The target was a four helix bundle protein from Oscillatoriales.

Target sequence: IILKGRGARDEGLLILPLYYFGGFMETFEDLKVWQKSMLVAKSVYELTQQFPQRHHYTLGQQLERASISVPSNIAEGYGRNTTADYIRFLSIARGSVNEIITQLMLTEMMGINKVDLKPLIEQCYEVRRMLNSMISTLERKIR

Starting minibinder sequence: MSSKEKIIELMKELAKKSLDEAKQVLVSFGKVLEKQGEFPEEAKEAFSEVLKIYEEYKKKEEQ

Computed backbone of the complex, before any changes:
């Protein structure tokens, strides 16, 4: 898995990132934001498994849906042919992160789960910051 | 900070930077309230504040 024409592939210890990863830069699974959003989805699933049954099919399902939507939209945008489409799907993913944060704060207000949600909320904010950075970078490319 | 205070702070931050994201928070909050039907007073108070903040910033942008 060697990418042709990608710069200095045999110049001492310095190898272009694409050569280090052998084309792994060509899949959404290599994106840190995707990886972290999958961790958020896992954490949300673990949380909602603890919900009382009366909340599982309302707030719980909303949380699970929103959490799956984040990595799904990141992956969808990555496969798009234009930068504008990529930005569009990343913006949808960011909206889903805002939904998760809102729903986690509501979970706390309702007293459904008294487990400290600060770590999970911080994971959501981290993903949101990464999405903001990516969107900003891409927006500069189409100006 | 209480959860009420946290969501109010989130709305203030978002409304300053992006009304679209602020609207996403407002809509998500409203959807949960609609489906659950019953909420503690704290949650109803938080929604009232979040809505007020959103409307204030929306009005400023429309000038």
């Amino acid at each position: 898995i060697i990418l042709k024409g990608r710069g200095a592939r045999d110049e001492g210890l310095l190898i272009l990132p694409l050569y280090y990863f052998g084309g792994f830069m060509e899949t959404f699974e290599d994106l840190k934001v995707w990886q972290k959003s999958m961790l958020v989805a896992k954490s949300v699933y673990e949380l909602t498994q603890q919900f009382p049954q009366r909340h599982h099919y309302t707030l719980g399902q909303q949380l699970e849906r929103a959490s799956i939507s984040v990595p799904s939209n990141i992956a969808e945008g990555y496969g798009r042919n234009t930068t504008a489409d990529y930005i569009r799907f990343l913006s949808i993913a960011r909206g889903s992160v805002n939904e998760i944060i809102t729903q986690l704060m509501l979970t706390e207000m309702m007293g459904i789960n008294k487990v400290d949600l600060k770590p999970l909320i911080e994971q959501c904010y981290e993903v949101r910051r990464m999405l903001n950075s990516m969107i900003s970078t891409l927006e500069r490319k189409i100006r | 900070m209480s959860s009420k205070e946290k969501i109010i702070e989130l709305m203030k931050e978002l409304a300053k930077k992006s009304l679209d994201e602020a609207k996403q928070v407002l809509v998500s909050f409203g959807k949960v309230l609609e489906k659950q039907g019953e909420f503690p007073e704290e949650a109803k108070e938080a929604f009232s504040e979040v809505l007020k903040i959103y409307e204030e910033y929306k009005k400023k942008e429309e000038q």

Nothing here was measured: every structure and outcome is a computed prediction.

## Round 1: S48E

The S48E swap probably left the binder holding the target far more tightly, and this variant became the current lead. Neither the old serine nor the new glutamate, in the binder's third helix, made steady contact with the target.

The changes appeared elsewhere. Binder Ile7 and Leu14 settled against target Leu106 and Asn98, respectively, and binder Glu13 formed a salt bridge with target Arg128. Meanwhile, binder Lys6 and Glu21 gave up some contacts. Any benefit from Glu48 was presumably indirect.

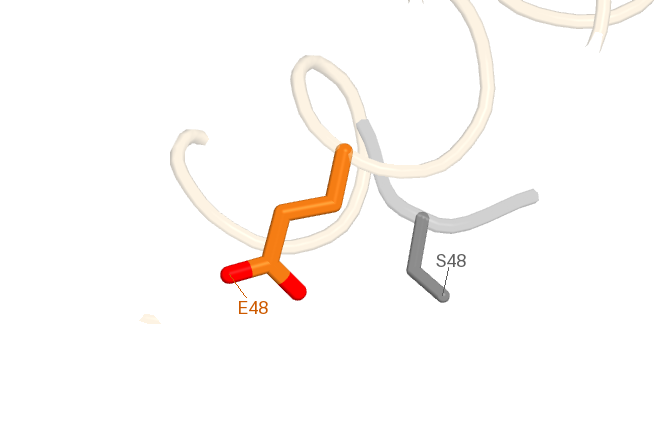
S48E, with the old side chain in gray and the new one in orange; target residues, blue in the close-ups, are too distant to appear here. Here and below, any dashes link polar atoms that lie close in one sampled model; the description keeps to bonds found in a majority of the models.

## Round 2: K35H

The predicted binding verdict on K35H was steady, so the current lead kept its lysine. Lys35, in the binder's second helix, rested against target Thr58, and histidine did the same. That contact apparently did not depend on lysine's length or full positive charge.

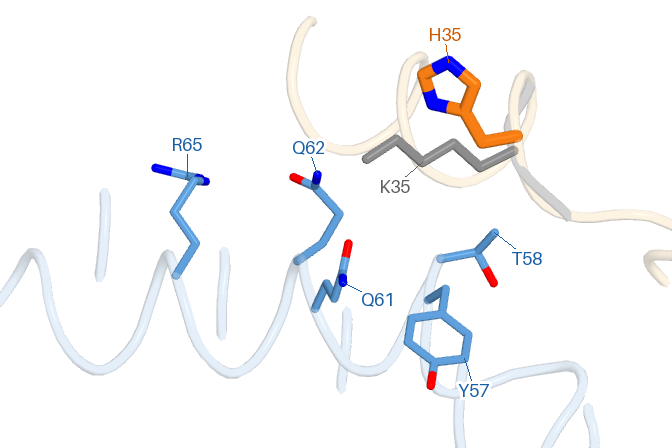
K35H beside target Tyr57, Thr58, Gln61, Gln62 and Arg65.

## Round 3: S3A

Built from the current lead, the S3A variant was predicted to be a much weaker binder and was dropped. Ser3, near the start of the binder's first helix, had touched target Met105 and Met109 while hydrogen bonding to target Glu108. Alanine touched all three but had no hydroxyl for that bond. Other contacts shifted too, with binder Ile7 losing target Leu106.

A plausible reading is that alanine surrendered a polar interaction without adding enough surface to compensate.

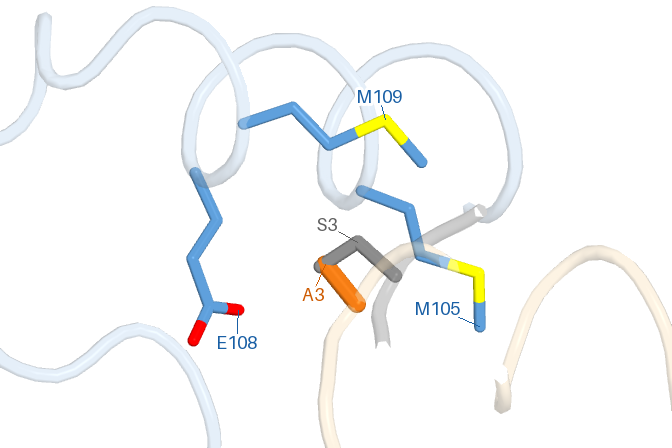
S3A with target Met105, Glu108 and Met109.

## Round 4: Q36K and E42Y

As I read the prediction, Q36K with E42Y was a large loss for binding, and neither swap was kept. Binder Gln36, in the second helix, had hydrogen bonded to target His55, Thr58 and the backbone of Leu59. Binder Glu42, in the third helix, had leaned on target Met109.

The variant could not be placed reliably on the target, so its contacts were unknown. Lysine cannot both donate and accept hydrogen bonds as glutamine's amide does, which may have mattered, but the tyrosine could also have been responsible.

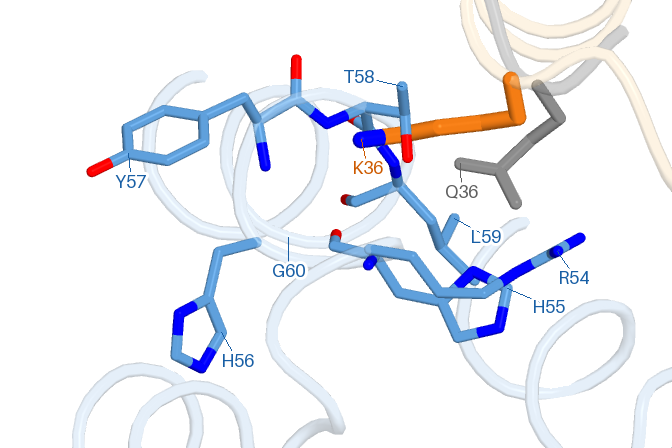
Q36K, with the variant laid onto the earlier design's pose, near target His55, Thr58 and Leu59.

## Round 5: E21K and A46T

Together, E21K and A46T severely compromised predicted affinity, and the current lead stood. Glu21, in the binder's second helix, had formed a salt bridge with target Arg94. Lysine instead paired with target Glu99, hydrogen bonded to Ser96 and touched Gly95, and the binder's pose shifted. In its third helix, Thr46 sat against target Met109, which alanine had only grazed.

Reversing the charge beside an arginine may have pushed the binder into a poorer arrangement, though the two swaps were not separated. A new salt bridge was no guarantee of progress.

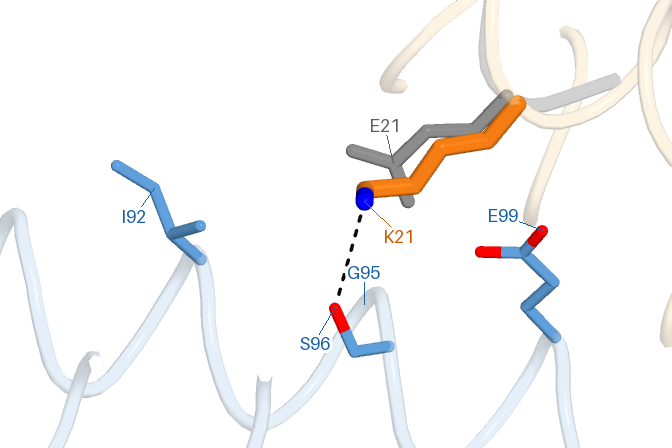
E21K, with the old binder laid onto the new pose, near target Ile92, Gly95, Ser96 and Glu99.

## Round 6: E38D and F39E

E38D and F39E probably left the binder gripping much less tightly, and both were discarded. These positions lay in the loop between the binder's second and third helices. Glu38 had only brushed target Arg54 and Met110, and aspartate brushed just Arg54. Binder Phe39 had packed against Met110, whereas glutamate found no lasting partner.

A charged carboxylate is a poor substitute for an aromatic ring beside methionine. That could explain the loss, although shortening residue 38 may have contributed.

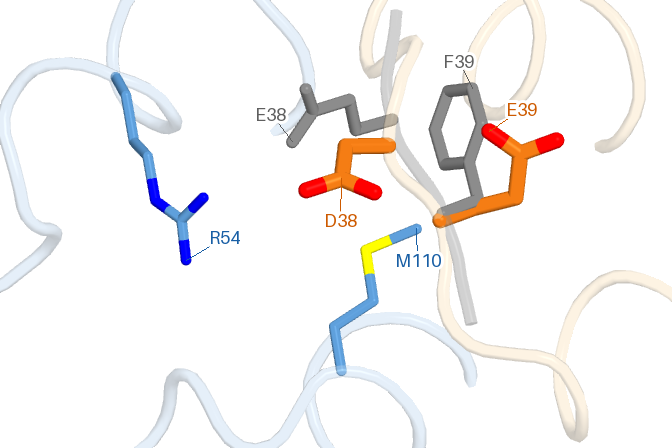
E38D and F39E with target Arg54 and Met110.

## Round 7: I7L

Set against the current lead, the predicted affinity of I7L came out even, and isoleucine stayed. Ile7, in the binder's first helix, nestled among target Thr102, Met105, Leu106 and Met109. Leucine kept all but Leu106. With the same size and different branching, it seemed to cover this largely hydrophobic patch about as well.

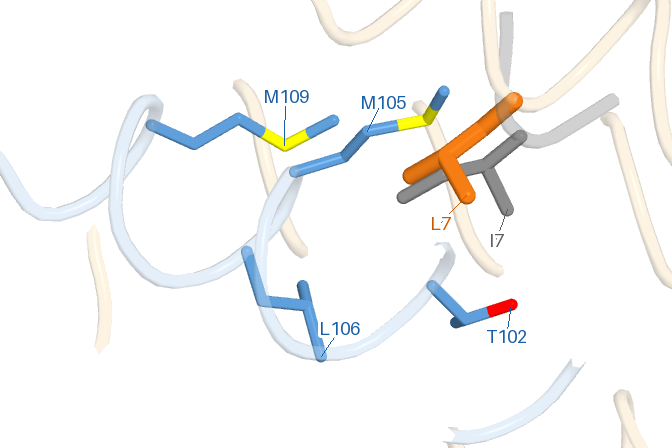
I7L among target Thr102, Met105, Leu106 and Met109.

## Round 8: E21Y

For E21Y, the computed verdict was sharply worsened binding, and the swap was rejected. Tyrosine removed the negative charge that binder Glu21 had offered target Arg94, and no dependable arrangement of the complex emerged. Because this swap came alone, it pointed more directly than round 5 to a preference for glutamate here, though the ring's bulk may also have hurt.

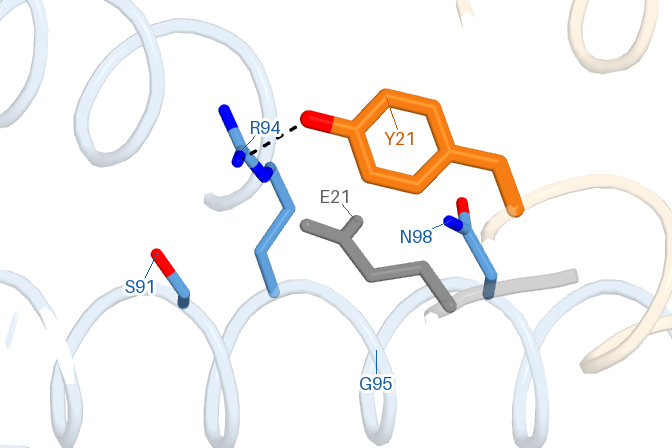
E21Y near target Ser91, Arg94, Gly95 and Asn98.

## Round 9: S3Y

The S3Y variant, made from the current lead, was the stronger binder in the prediction and took its place. Binder Tyr3 lost serine's hydrogen bond to target Glu108 but lay against Met105, Glu108 and Met109. Farther away, binder Glu21 gained contact with target Ser91 and Gly95, and binder Gln24 hydrogen bonded to the backbone of target Ile92. Binder Ser28 lost its bond to target Gln103.

Alanine had touched the same residues as tyrosine and fared badly, so the broad ring probably supplied packing that a methyl group could not.

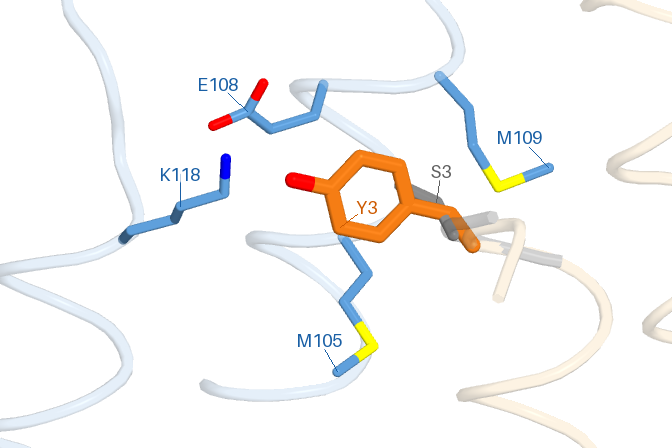
S3Y beside target Met105, Glu108, Met109 and Lys118.

## Round 10: E38L

To my eye, E38L was a heavy loss for predicted binding, and it went no further. Glu38, in the binder's loop, had only skimmed target Met110, yet the leucine variant had no trustworthy placement on the target. The contacts did not explain this. Perhaps the loop was better served by a charged, water-friendly side chain.

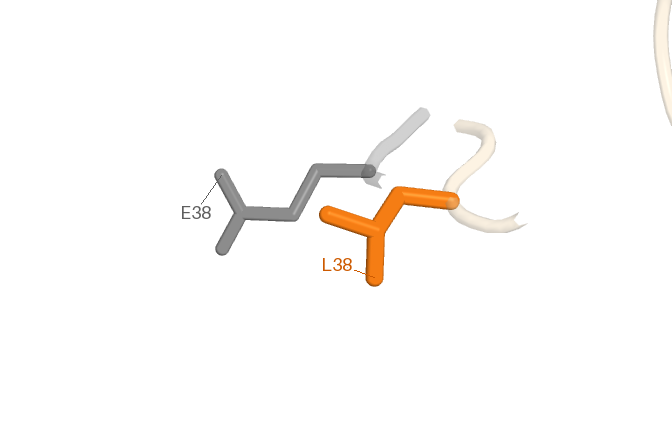
E38L, with no target residue near enough to draw.

## Round 11: Y3N and A43V

Y3N and A43V together boosted predicted affinity, and both joined Glu48 in the current lead. Binder Asn3 kept contact with target Met105 and Met109, restored the hydrogen bond to Glu108 and added one to the backbone of Met105. In the binder's third helix, Ala43 had scarcely reached target Leu106 and Met109, while valine pressed against both and Met110 as well.

Each change made chemical sense: an amide for polar partners, and a larger nonpolar group for a hydrophobic patch. Neither was tried alone, so the credit belonged to the pair.

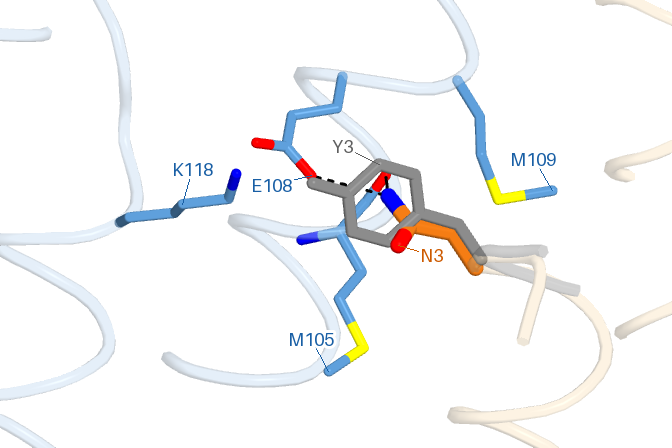
Y3N with target Met105, Glu108, Met109 and Lys118.

## Round 12: Q24G and V32I

With Q24G and V32I, modelled affinity came out level with the current lead, which stayed unchanged. Both swaps were in the binder's second helix. Gln24 had hydrogen bonded to target Ser96, Glu99 and the backbone of Ile92, while glycine retained only a faint touch on Glu99. Binder Ile32 kept valine's contacts with target Leu59 and Gln62 and added Gln103.

Either the extra packing offset the missing bonds, or those bonds mattered less than they appeared to.

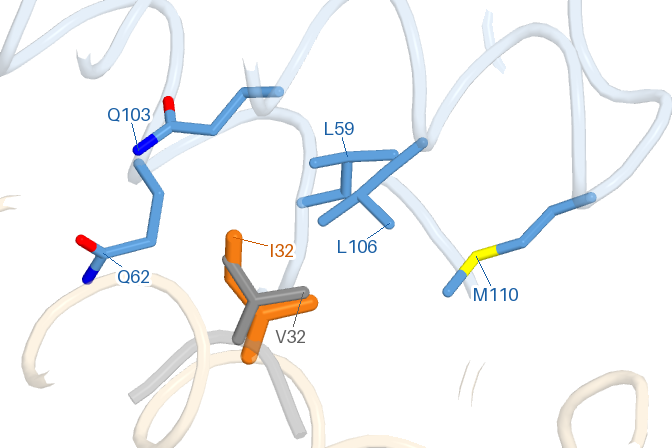
V32I among target Leu59, Gln62, Gln103, Leu106 and Met110.

## Round 13: E21T and F29S

E21T and F29S were predicted to leave the binder attached far less tightly, and both were set aside. Binder Thr21 lost glutamate's salt bridge with target Arg94 and merely grazed Asn98. Further along the binder's second helix, Phe29 had rested on target Leu106, but serine hardly reached it or Thr102.

A charge pair and a hydrophobic contact disappeared together. The result fitted the earlier swaps at position 21, while leaving the separate cost of F29S unknown.

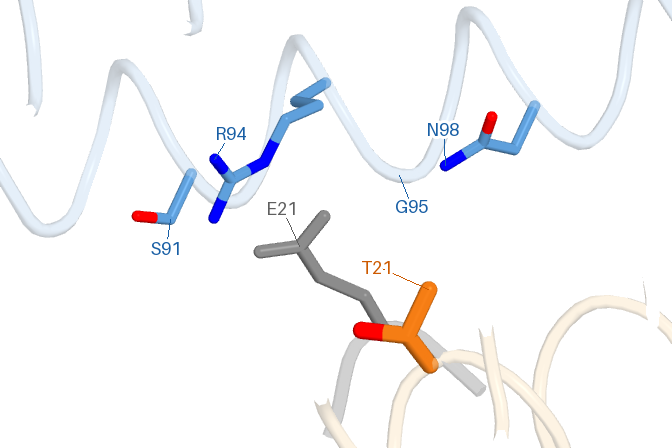
E21T near target Ser91, Arg94, Gly95 and Asn98.

## Round 14: V25A

The verdict on V25A was much worse predicted binding, so valine remained. Val25, in the binder's second helix, had fitted against target Asn98, Glu99 and Thr102. Alanine held none of these steadily, and the binder's first helix lost contacts too, including Ile7 with target Thr102.

Valine's two extra methyl groups probably filled space that helped seat the binder. Even polar target residues can offer a useful packing surface.

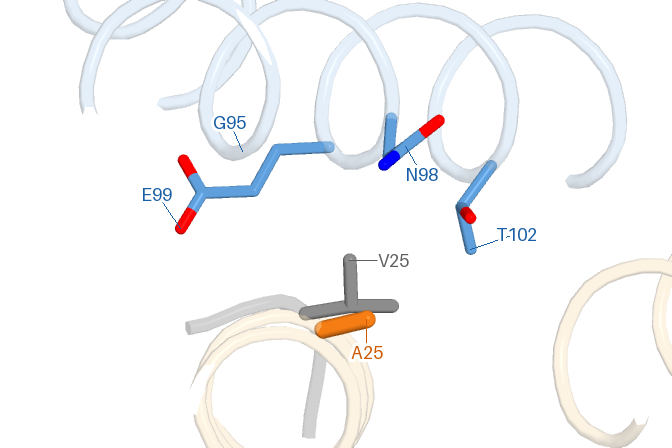
V25A with target Gly95, Asn98, Glu99 and Thr102.

## Round 15: I7M

Built on the current lead, I7M was modelled as the weaker binder and was not kept. Binder Ile7 had contacted target Thr102, Met105 and Leu106, and methionine traded Thr102 for Met109. Since leucine had been tolerated in an earlier lead and had retained Thr102, this site seemed to suit a compact, branched side chain better than a long, flexible one.

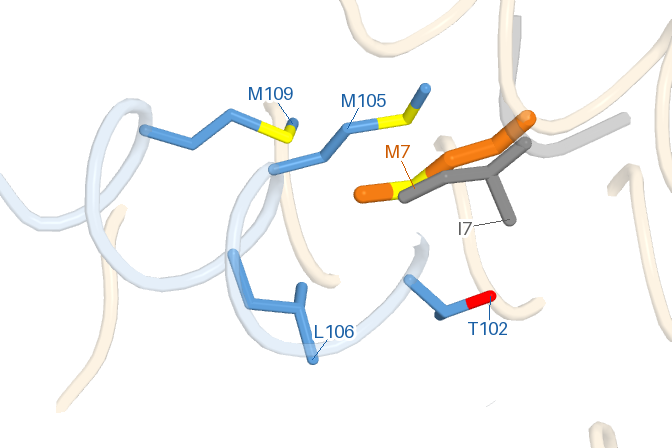
I7M among target Thr102, Met105, Leu106 and Met109.

## Round 16: Q36Y

The way I saw it, Q36Y was a non-event for predicted binding, and the current lead kept glutamine. Binder Tyr36 preserved hydrogen bonds to target His55 and Thr58 and contact with Met110. It lost the bond to the backbone of Leu59 but packed against that residue and His55.

Elsewhere, binder Lys35 gained a hydrogen bond to target Gln61, while binder Val43 lost touch with target Met110. The gains and losses apparently balanced.

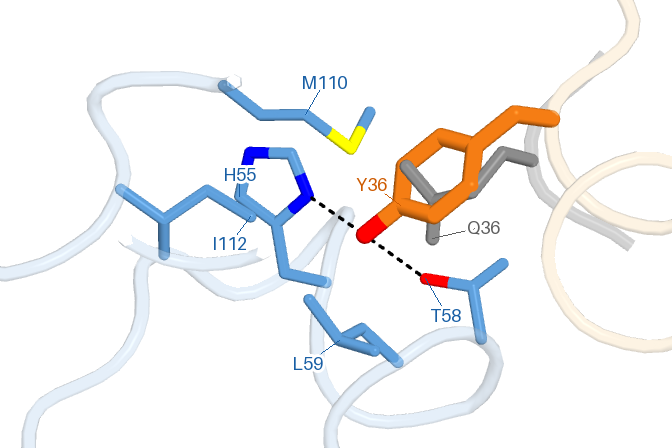
Q36Y beside target His55, Thr58, Leu59, Met110 and Ile112.

## Round 17: L10S

The L10S swap spared predicted affinity but was not adopted. Leu10, in the binder's first helix, had leaned against target Asn98, which serine only just reached. Binder Ile7 also lost contact with target Leu106. Unlike the trimming of Val25, this loss of bulk had little apparent cost, suggesting that Leu10 played a peripheral part.

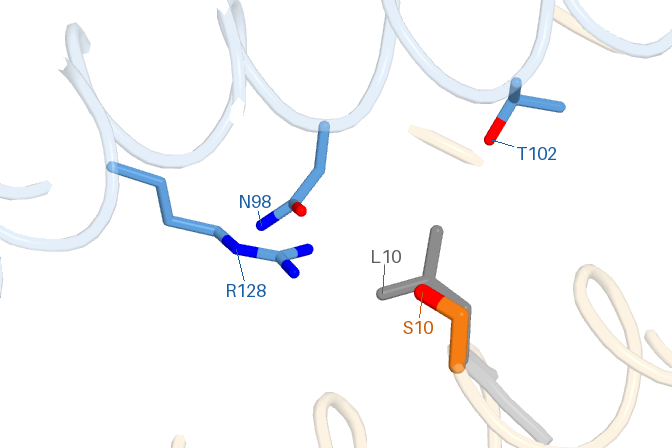
L10S near target Asn98, Thr102 and Arg128.

## Round 18: Q24G and Q36Y

The expected affinity of Q24G with Q36Y came out behind the current lead, and the pair was dropped. Binder Gly24 again lacked glutamine's hydrogen bonds to target Ile92, Ser96 and Glu99, while binder Tyr36 repeated its contacts from round 16.

Because Q36Y alone had been neutral, removing Gln24 was the likely cost in this setting. V32I may have masked that cost in round 12, although Q24G was never tried by itself.

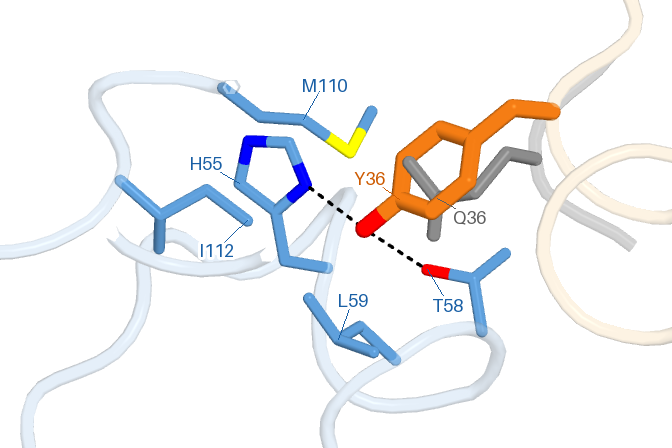
Q36Y in the double variant, with target His55, Thr58, Leu59, Met110 and Ile112.

## The design and its lessons

The best design was the one from round 11, with far better predicted binding than the start and a confidently modelled interface. It differed from the starting binder by S3N, A43V and S48E.

Final sequence: MSNKEKIIELMKELAKKSLDEAKQVLVSFGKVLEKQGEFPEEVKEAFEEVLKIYEEYKKKEEQ

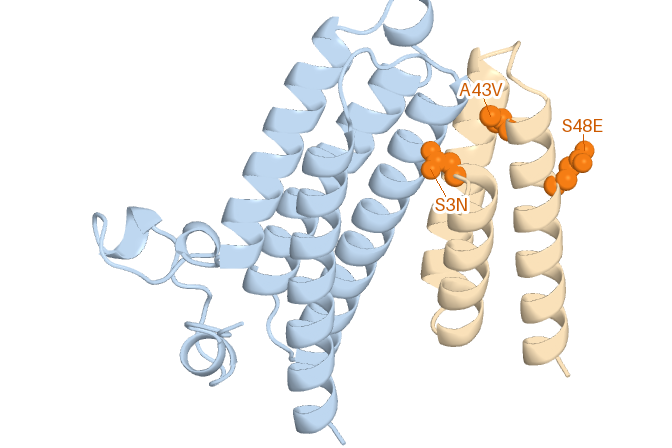
The whole final complex, with the target in pale blue, the binder in pale orange and the side chains changed from the start as orange spheres.

The predictions favored nonpolar cover for the target's Met105, Leu106, Met109 and Met110. That meant isoleucine or leucine at binder position 7, accompanied in the best design by Phe29 and Val43, whose roles were probed only in paired swaps. They also strongly favored binder Val25 over alanine against target Asn98, Glu99 and Thr102.

Around that packing, they favored matched polar partners: binder Glu21 for target Arg94, binder Gln24 for target Ser96 and Glu99, and glutamine or tyrosine at binder position 36 for target His55 and Thr58. Binder position 3 seemed to need either hydrogen bonding or a broad ring, and Glu48 helped without steady target contact.

The binder changes to avoid, on these predictions, were alanine at 3 or 25, methionine at 7, loss of the negative charge at 21, and replacement of the loop's Glu38, alone or with Phe39, however slight its contact with the target looked.